The surface that the binder covers is mostly helical: a patch of aliphatic side chains, with a loop bearing tryptophan and proline on one side and glutamates on the other. It belongs to a pentacotripeptide-repeat region of PRORP domain-containing protein from Papaver somniferum. All structures and outcomes described here are computed, and however plausible, they have not been verified by measurement.

The target sequence is: MSKWNCKPNVVSYSAIIDSLCKGGLVDEALVVFSEMHRDLSVVPNVVVYTSLINGLCNSGRLIEVKRLFDDMVSRRISADVKTYNCMIHGHCLHGEQEEARRYLD

The starting design, an 88-residue minibinder, is: SSPAEMPMSPKMIRLFRALLDFFRENPGEFGFSDDDDDDEDFFKNAEKLVKLAKEFARENFGDDAADLFSDDELRFLARLVIKILKRA

Predicted structure:
Amino acid sequence: MSKWNCKPNVVSYSAIIDSLCKGGLVDEALVVFSEMHRDLSVVPNVVVYTSLINGLCNSGRLIEVKRLFDDMVSRRISADVKTYNCMIHGHCLHGEQEEARRYLD
Amino acid sequence: SSPAEMPMSPKMIRLFRALLDFFRENPGEFGFSDDDDDDEDFFKNAEKLVKLAKEFARENFGDDAADLFSDDELRFLARLVIKILKRA
């Protein structure tokens, strides 16, 4: 019995995640991302990952940034220029210049 | 730019944020601790949240705002709000 038959798409998840990240609600955005991850009909794209990475970088949560970047790569989702710029900026802002240099390439 | 799916308008995102704030201020409103008799409390809470979401839309965006949101869109928002609150 399927009283609850929602089929959100990646755009719906992405918009909510981006709004939460811009509002400083990164933990809430990670919950939505986890829900998206469990939904087999929806595959995160580079936009979703970049929103989360930017939010985590701004919060100084750089270990989680690296974990999320590695997850994106392991799923064969190609980082784009915006993703790398967020990584570079976040690591420079928090004193990780050697790590930021790795993303220039 | 958007084909048949413009799933998230700015008004829908504002509704989602308003619902999230409401439940944070009223954590007992939908009885997440009501666990004496059912496996369906998630769906019961989601349907109650859909009704509340329509009232919030009417109060915050005008009487015709409830028609801007399909029941499926409201159920999606309710699901996410509940998942966030259960984690917190």

The binder mainly presents helices 1 and 4. Its F16, F76 and L80 gather around target I16, while its R24 and R79 form salt bridges with target E28 and E35. Each mutant is made from, and compared with, the best design so far, called the reference.

The first mutant carries E73Y and F76W in helix 4. E73 has no stable partner, whereas F76 lies against target P8, S12, Y13 and I16. The mutant is predicted to bind far more tightly and becomes the reference. Y73 covers target loop residues C6, K7 and P8, and W76 keeps the phenylalanine's contacts while adding a hydrogen bond to target Y13. The binder shifts, bringing its M12 onto target S12 and I16 but giving up some other packing. Rings that can both pack and hydrogen-bond probably suit this partly polar patch, though their separate contributions are unknown.

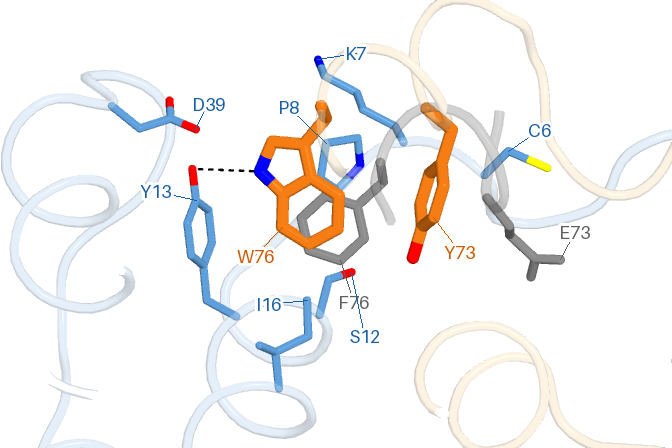
F76W and E73Y near target C6, K7, P8, S12, Y13 and I16, with old side chains gray, new ones orange and target residues blue. Dashes in these pictures mark polar contacts in a single prediction; the text goes by what most predictions agree on, which may be fewer bonds.

R17H, K83R and R87H alter residues that, respectively, hydrogen-bond to target S19, rest on target E35 and rest on target V31. The combination ranks higher and is carried forward. H17 preserves the hydrogen bond and also meets target L20, R83 forms a salt bridge with target E35, and H87 only grazes target V31. The added packing and charge pairing may both contribute.

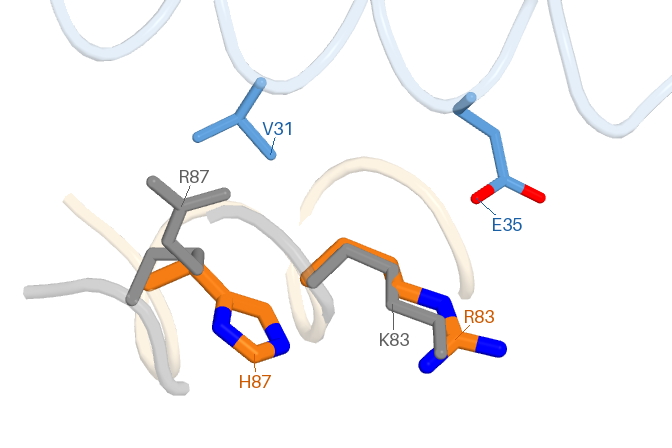
K83R and R87H beside target V31 and E35.

D67M and L68W replace residues that lightly brush target K3 and W4. They are predicted to be tolerated without benefit, so the reference stands. M67 finds no partner and W68 remains marginal, suggesting that hydrophobic bulk adds little unless the target buries it.

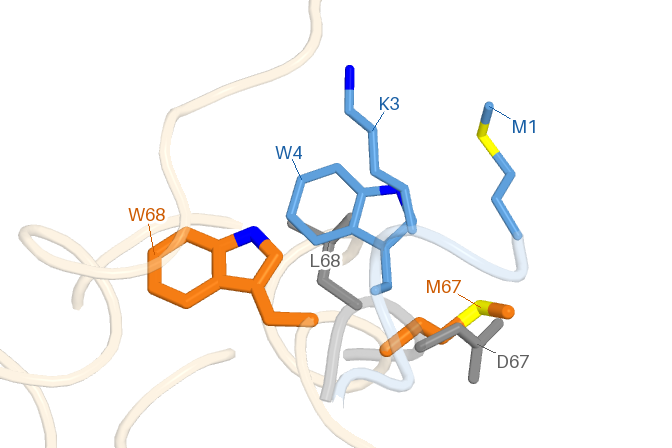
L68W and D67M with target M1, K3 and W4.

M12T is paired with Y73W. In helix 1, M12 contacts target S12 and I16, while Y73 covers the target loop and, in this reference, hydrogen-bonds to target S12. The pair is predicted to impair binding. The binder shifts, T12 falls out of contact, and W73 touches target S12 without the hydrogen bond or the loop packing. Threonine may be too short, and the indole may fit the loop less well than a phenol.

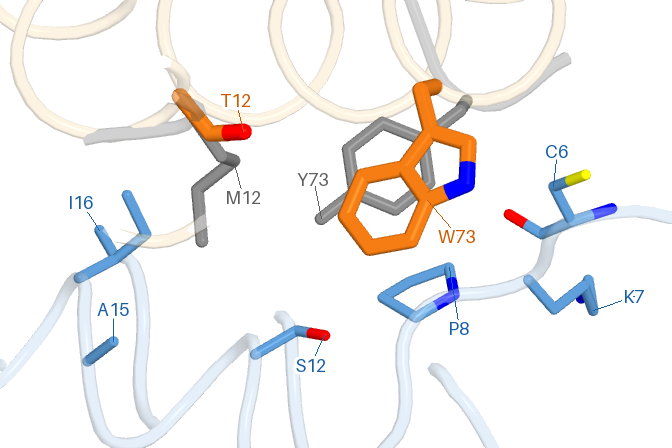
Y73W and M12T with target C6, K7, P8, S12 and I16.

The next mutant combines S33V, S70N and the reversion W76F. S33 has no regular contact, S70 skims target N5 and C6, and W76 sits on target P8, S12, Y13 and I16. This is a poorer predicted binder. V33 and N70 remain peripheral, but F76 loses the hydrogen bond to target Y13 and the contact with target I16, and binder M12 disengages. The missing indole is a plausible cause, although it is not tested alone.

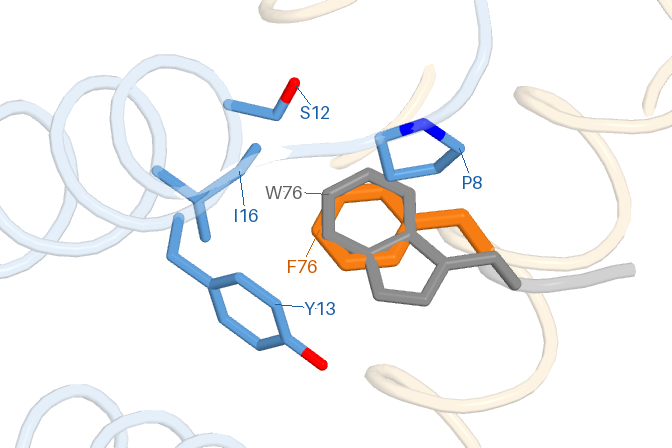
W76F against target P8, S12, Y13 and I16.

H17M, L77Q and R83D come together. H17 engages target S19 and L20, L77 just reaches target I16, and R83 pairs with target E35. The mutant ranks far lower. It cannot be placed reliably on the target, so its contacts are unknown. Aspartate could repel target E35, methionine could forfeit the hydrogen bond, and glutamine could unsettle the packing of helix 4.

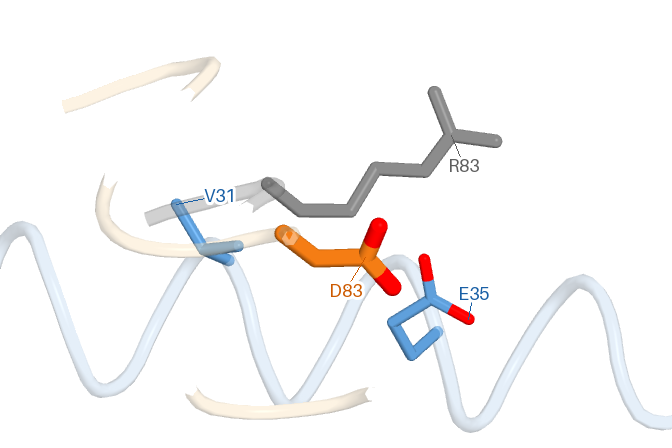
R83D with target V31 and E35.

F16M changes the helix 1 ring that lies on target I16 and L20, and A88Y enlarges the terminal residue that meets target D27 and E28. Together they are predicted to be highly damaging. Yet M16 keeps the same partners, and Y88 packs against target E28 and hydrogen-bonds to it. Binder R79 now approaches the similarly charged target R38, but the contacts do not readily explain so large a loss.

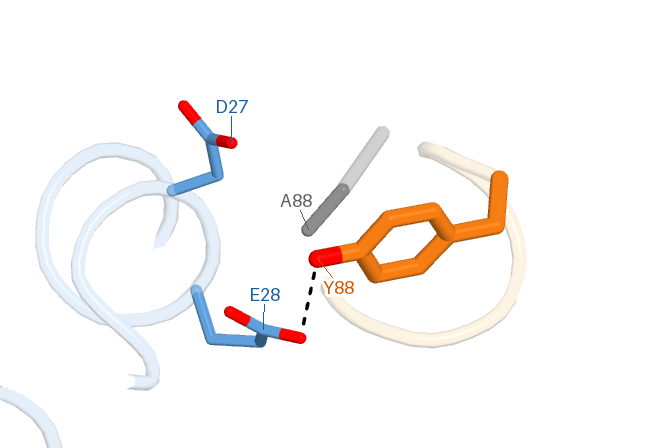
A88Y near target D27 and E28, with the old binder laid onto the new pose.

A88Q revisits the alanine beside target D27 and E28, accompanied by E59K at a helix 2 position outside the interface. Predicted binding is essentially unchanged, and neither substitution is kept. Q88 trades packing for a hydrogen bond to target E28, and K59 stays free. An exposed hydrogen bond may gain little because water offers much the same interaction.

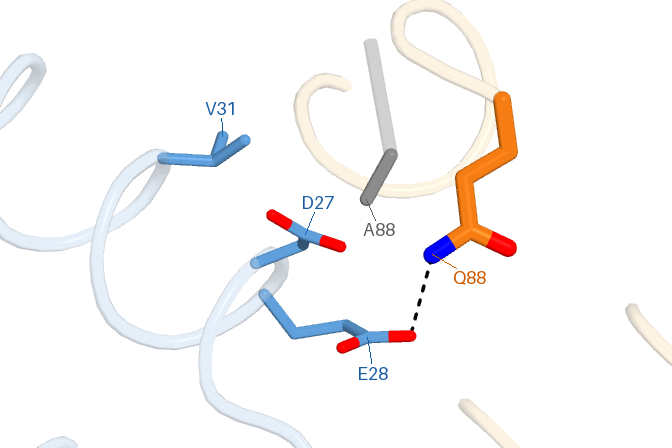
A88Q with target D27, E28 and V31.

D64E, in helix 3, is joined by I84F, in helix 4. D64 makes no lasting contact, while I84 nestles against target E28, V31 and V32. The mutant is predicted to bind far more weakly, and no dependable arrangement of the complex emerges. A rigid phenyl ring may not fit the space occupied by the compact, branched isoleucine.

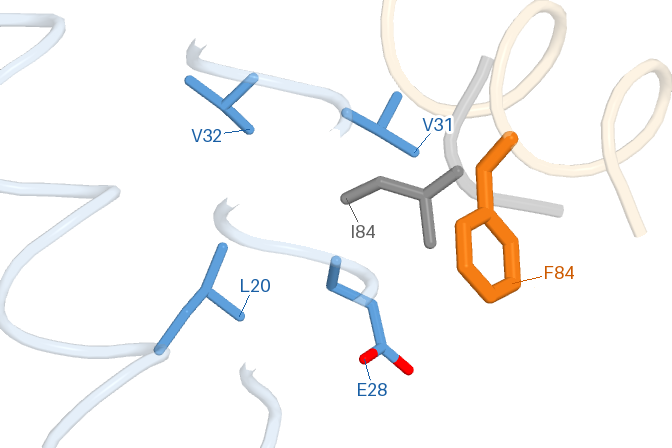
I84F among target L20, E28, V31 and V32.

D64E next appears with S9L, in helix 1. Neither original residue holds a steady contact with the target. This mutant is a better predicted binder and becomes the reference. E64 remains unengaged, while L9 packs against target W4 and A15, plausibly extending the hydrophobic interface enough to outweigh a lost salt bridge between binder R79 and target E35. Since E64 is acceptable here, suspicion for the previous loss falls more heavily on I84F.

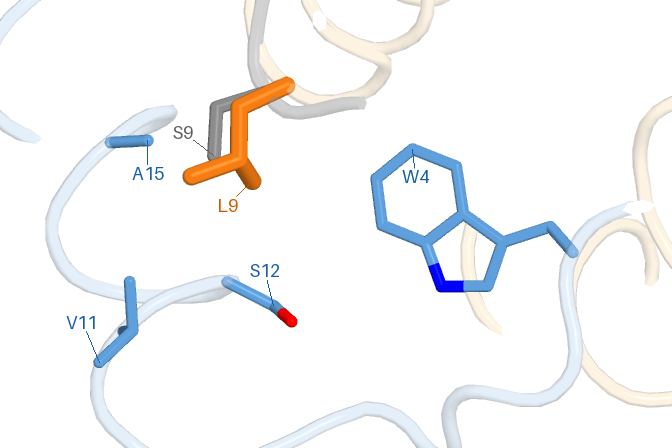
S9L with target W4, V11, S12 and A15.

A4P and D63P put prolines in the binder's N-terminal loop and helix 3, replacing residues with no settled target partner. The mutant ranks level with the reference and is not retained. Neither proline engages the target, and binder L9 loses its contact with target W4 at no evident cost.

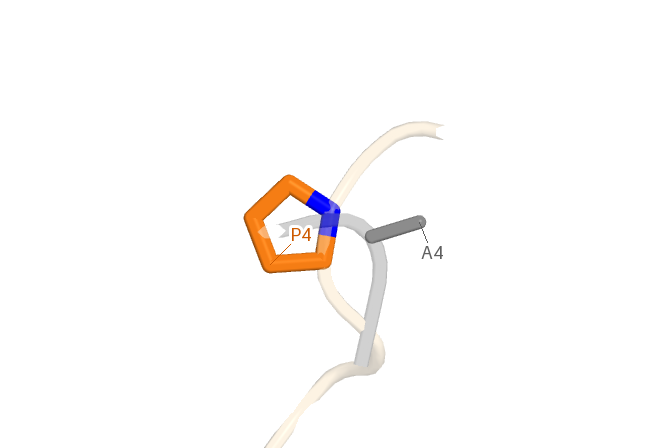
A4P, with no target residue near enough to be drawn.

The same noncontacting alanine changes in the combination A4P, I13V and L68A. Binder I13 rests on target A15, and L68 is at the fringe of target W4. The set is predicted to be neutral, leaving the reference in place. V13 still reaches target A15, A68 stays marginal, and binder S70 gains a hydrogen bond to the backbone of target C6. A smaller branched side chain apparently suffices at binder position 13.

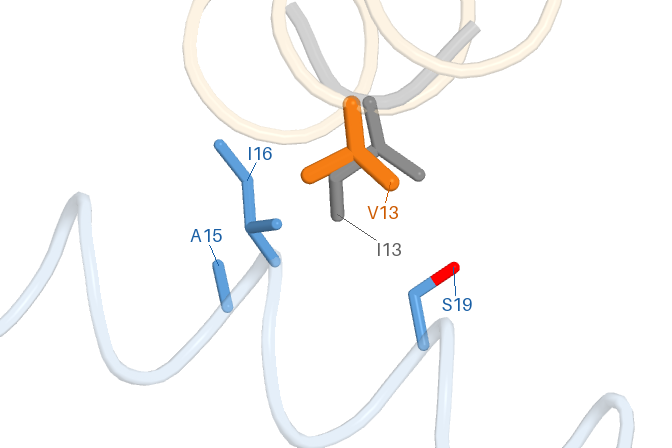
I13V beside target A15, I16 and S19.

L77K and R83A replace the leucine that grazes target I16 and the arginine that pairs with target E35 while lying close to target R38. They are predicted to impair binding severely, and the complex has no well-defined geometry. Alanine cannot form the salt bridge, and lysine may bring charge into a nonpolar environment. Both mutants that alter L77 and R83 together fare very poorly, so the two effects remain entangled.

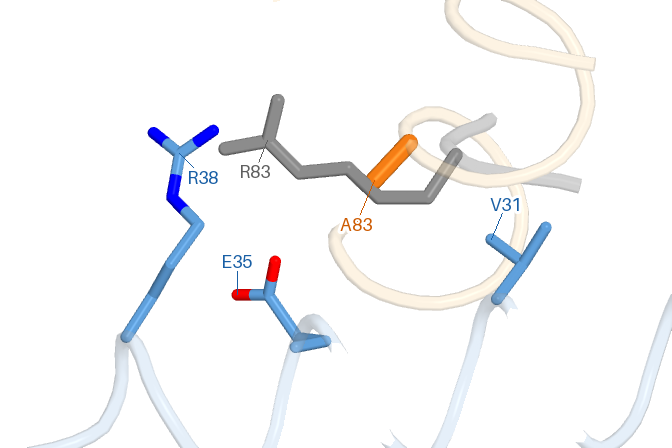
R83A near target V31, E35 and R38, with the mutant laid onto the earlier design's pose.

F16W enlarges the ring on target I16 and L20, while L77V shortens the residue at the edge of target I16. The result is a much poorer predicted binder. W16 retains its partners and adds target V32, but V77 is out of contact and binder Y73 loses its hydrogen bond to target S12. The indole may crowd the interface, or valine may weaken helix 4; touching more of the target need not mean fitting it better.

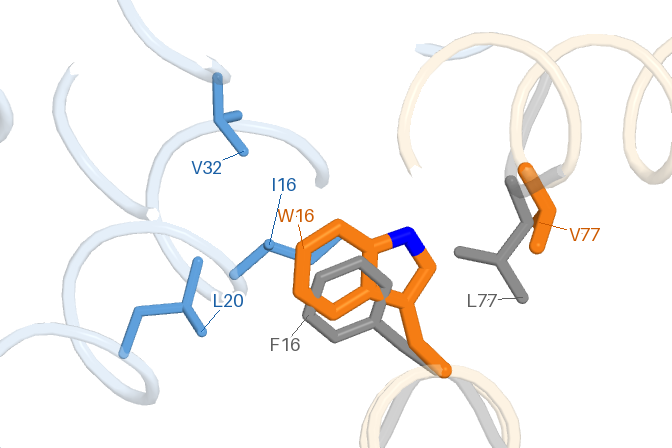
F16W and L77V with target I16, L20 and V32.

H17F, L68S and W76F replace the hydrogen-bonding partners of target S19 and Y13, along with the leucine that skims target W4. The mutant ranks lower. S68 is still peripheral, and both phenylalanines pack where their predecessors did, but without the hydrogen bonds. Binder M12 and A88 also lose some packing. As in the earlier reversion of W76, a ring with a polar group seems preferable.

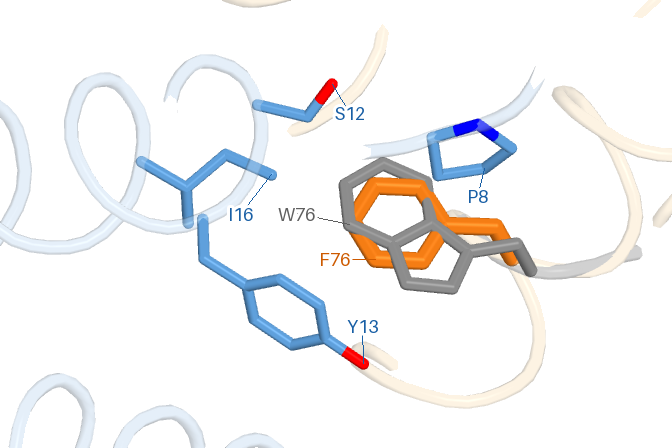
W76F with target P8, S12, Y13 and I16.

F16L, D67R and Y73H are made together. F16 covers target I16 and L20, D67 brushes target K3, and Y73 lies on target K7 and P8 while hydrogen-bonding to target S12. The mutant is predicted to bind much more weakly. L16 reaches only target I16, R67 and H73 hold no contacts, and the binder shifts, its M8 and L9 leaving target W4. Smaller side chains in two parts of the interface probably loosen the fit as a whole.

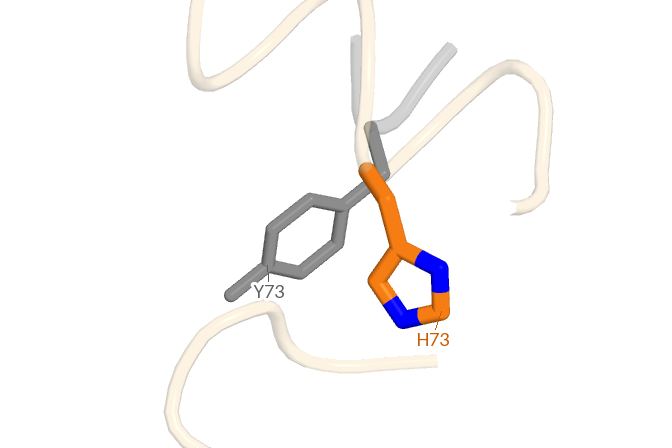
Y73H, with the old binder laid onto the new pose and no target residue near enough to be drawn.

The best design overall carries S9L, R17H, D64E, E73Y, F76W, K83R and R87H. Its interface is modelled with confidence, and it is predicted to bind far more tightly than the starting design.

Its sequence is: SSPAEMPMLPKMIRLFHALLDFFRENPGEFGFSDDDDDDEDFFKNAEKLVKLAKEFARENFGDEAADLFSDDYLRWLARLVIRILKHA

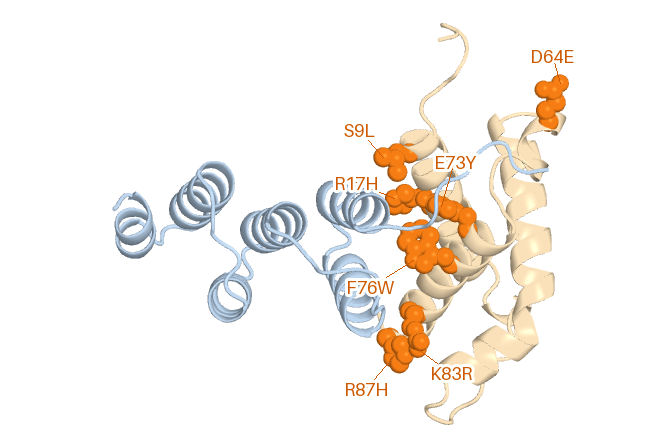
The whole final complex, with the target pale blue, the binder pale orange and side chains that differ from the start as orange spheres.

Against this target, the predictions favor a closely fitted hydrophobic center. Phenylalanine at binder position 16 covers target I16 and L20, methionine at 12 reaches target S12 and I16, leucine at 9 extends onto target W4 and A15, and isoleucine at 84 fits target V31 and V32. Around this center they favor rings that also hydrogen-bond: tyrosine at 73 for target S12, tryptophan at 76 for target Y13 and histidine at 17 for target S19. Arginines at binder positions 24 and 83 complement target E28 and E35, although R24 is never varied.

The changes to avoid, each seen only alongside others, are resizing binder F16, putting a ring at 84, shortening M12, replacing Y73 or W76, and losing L77 or the positive charge at 83. Peripheral binder positions such as 4, 59, 63 and 68 accept the substitutions tried but show no predicted gain.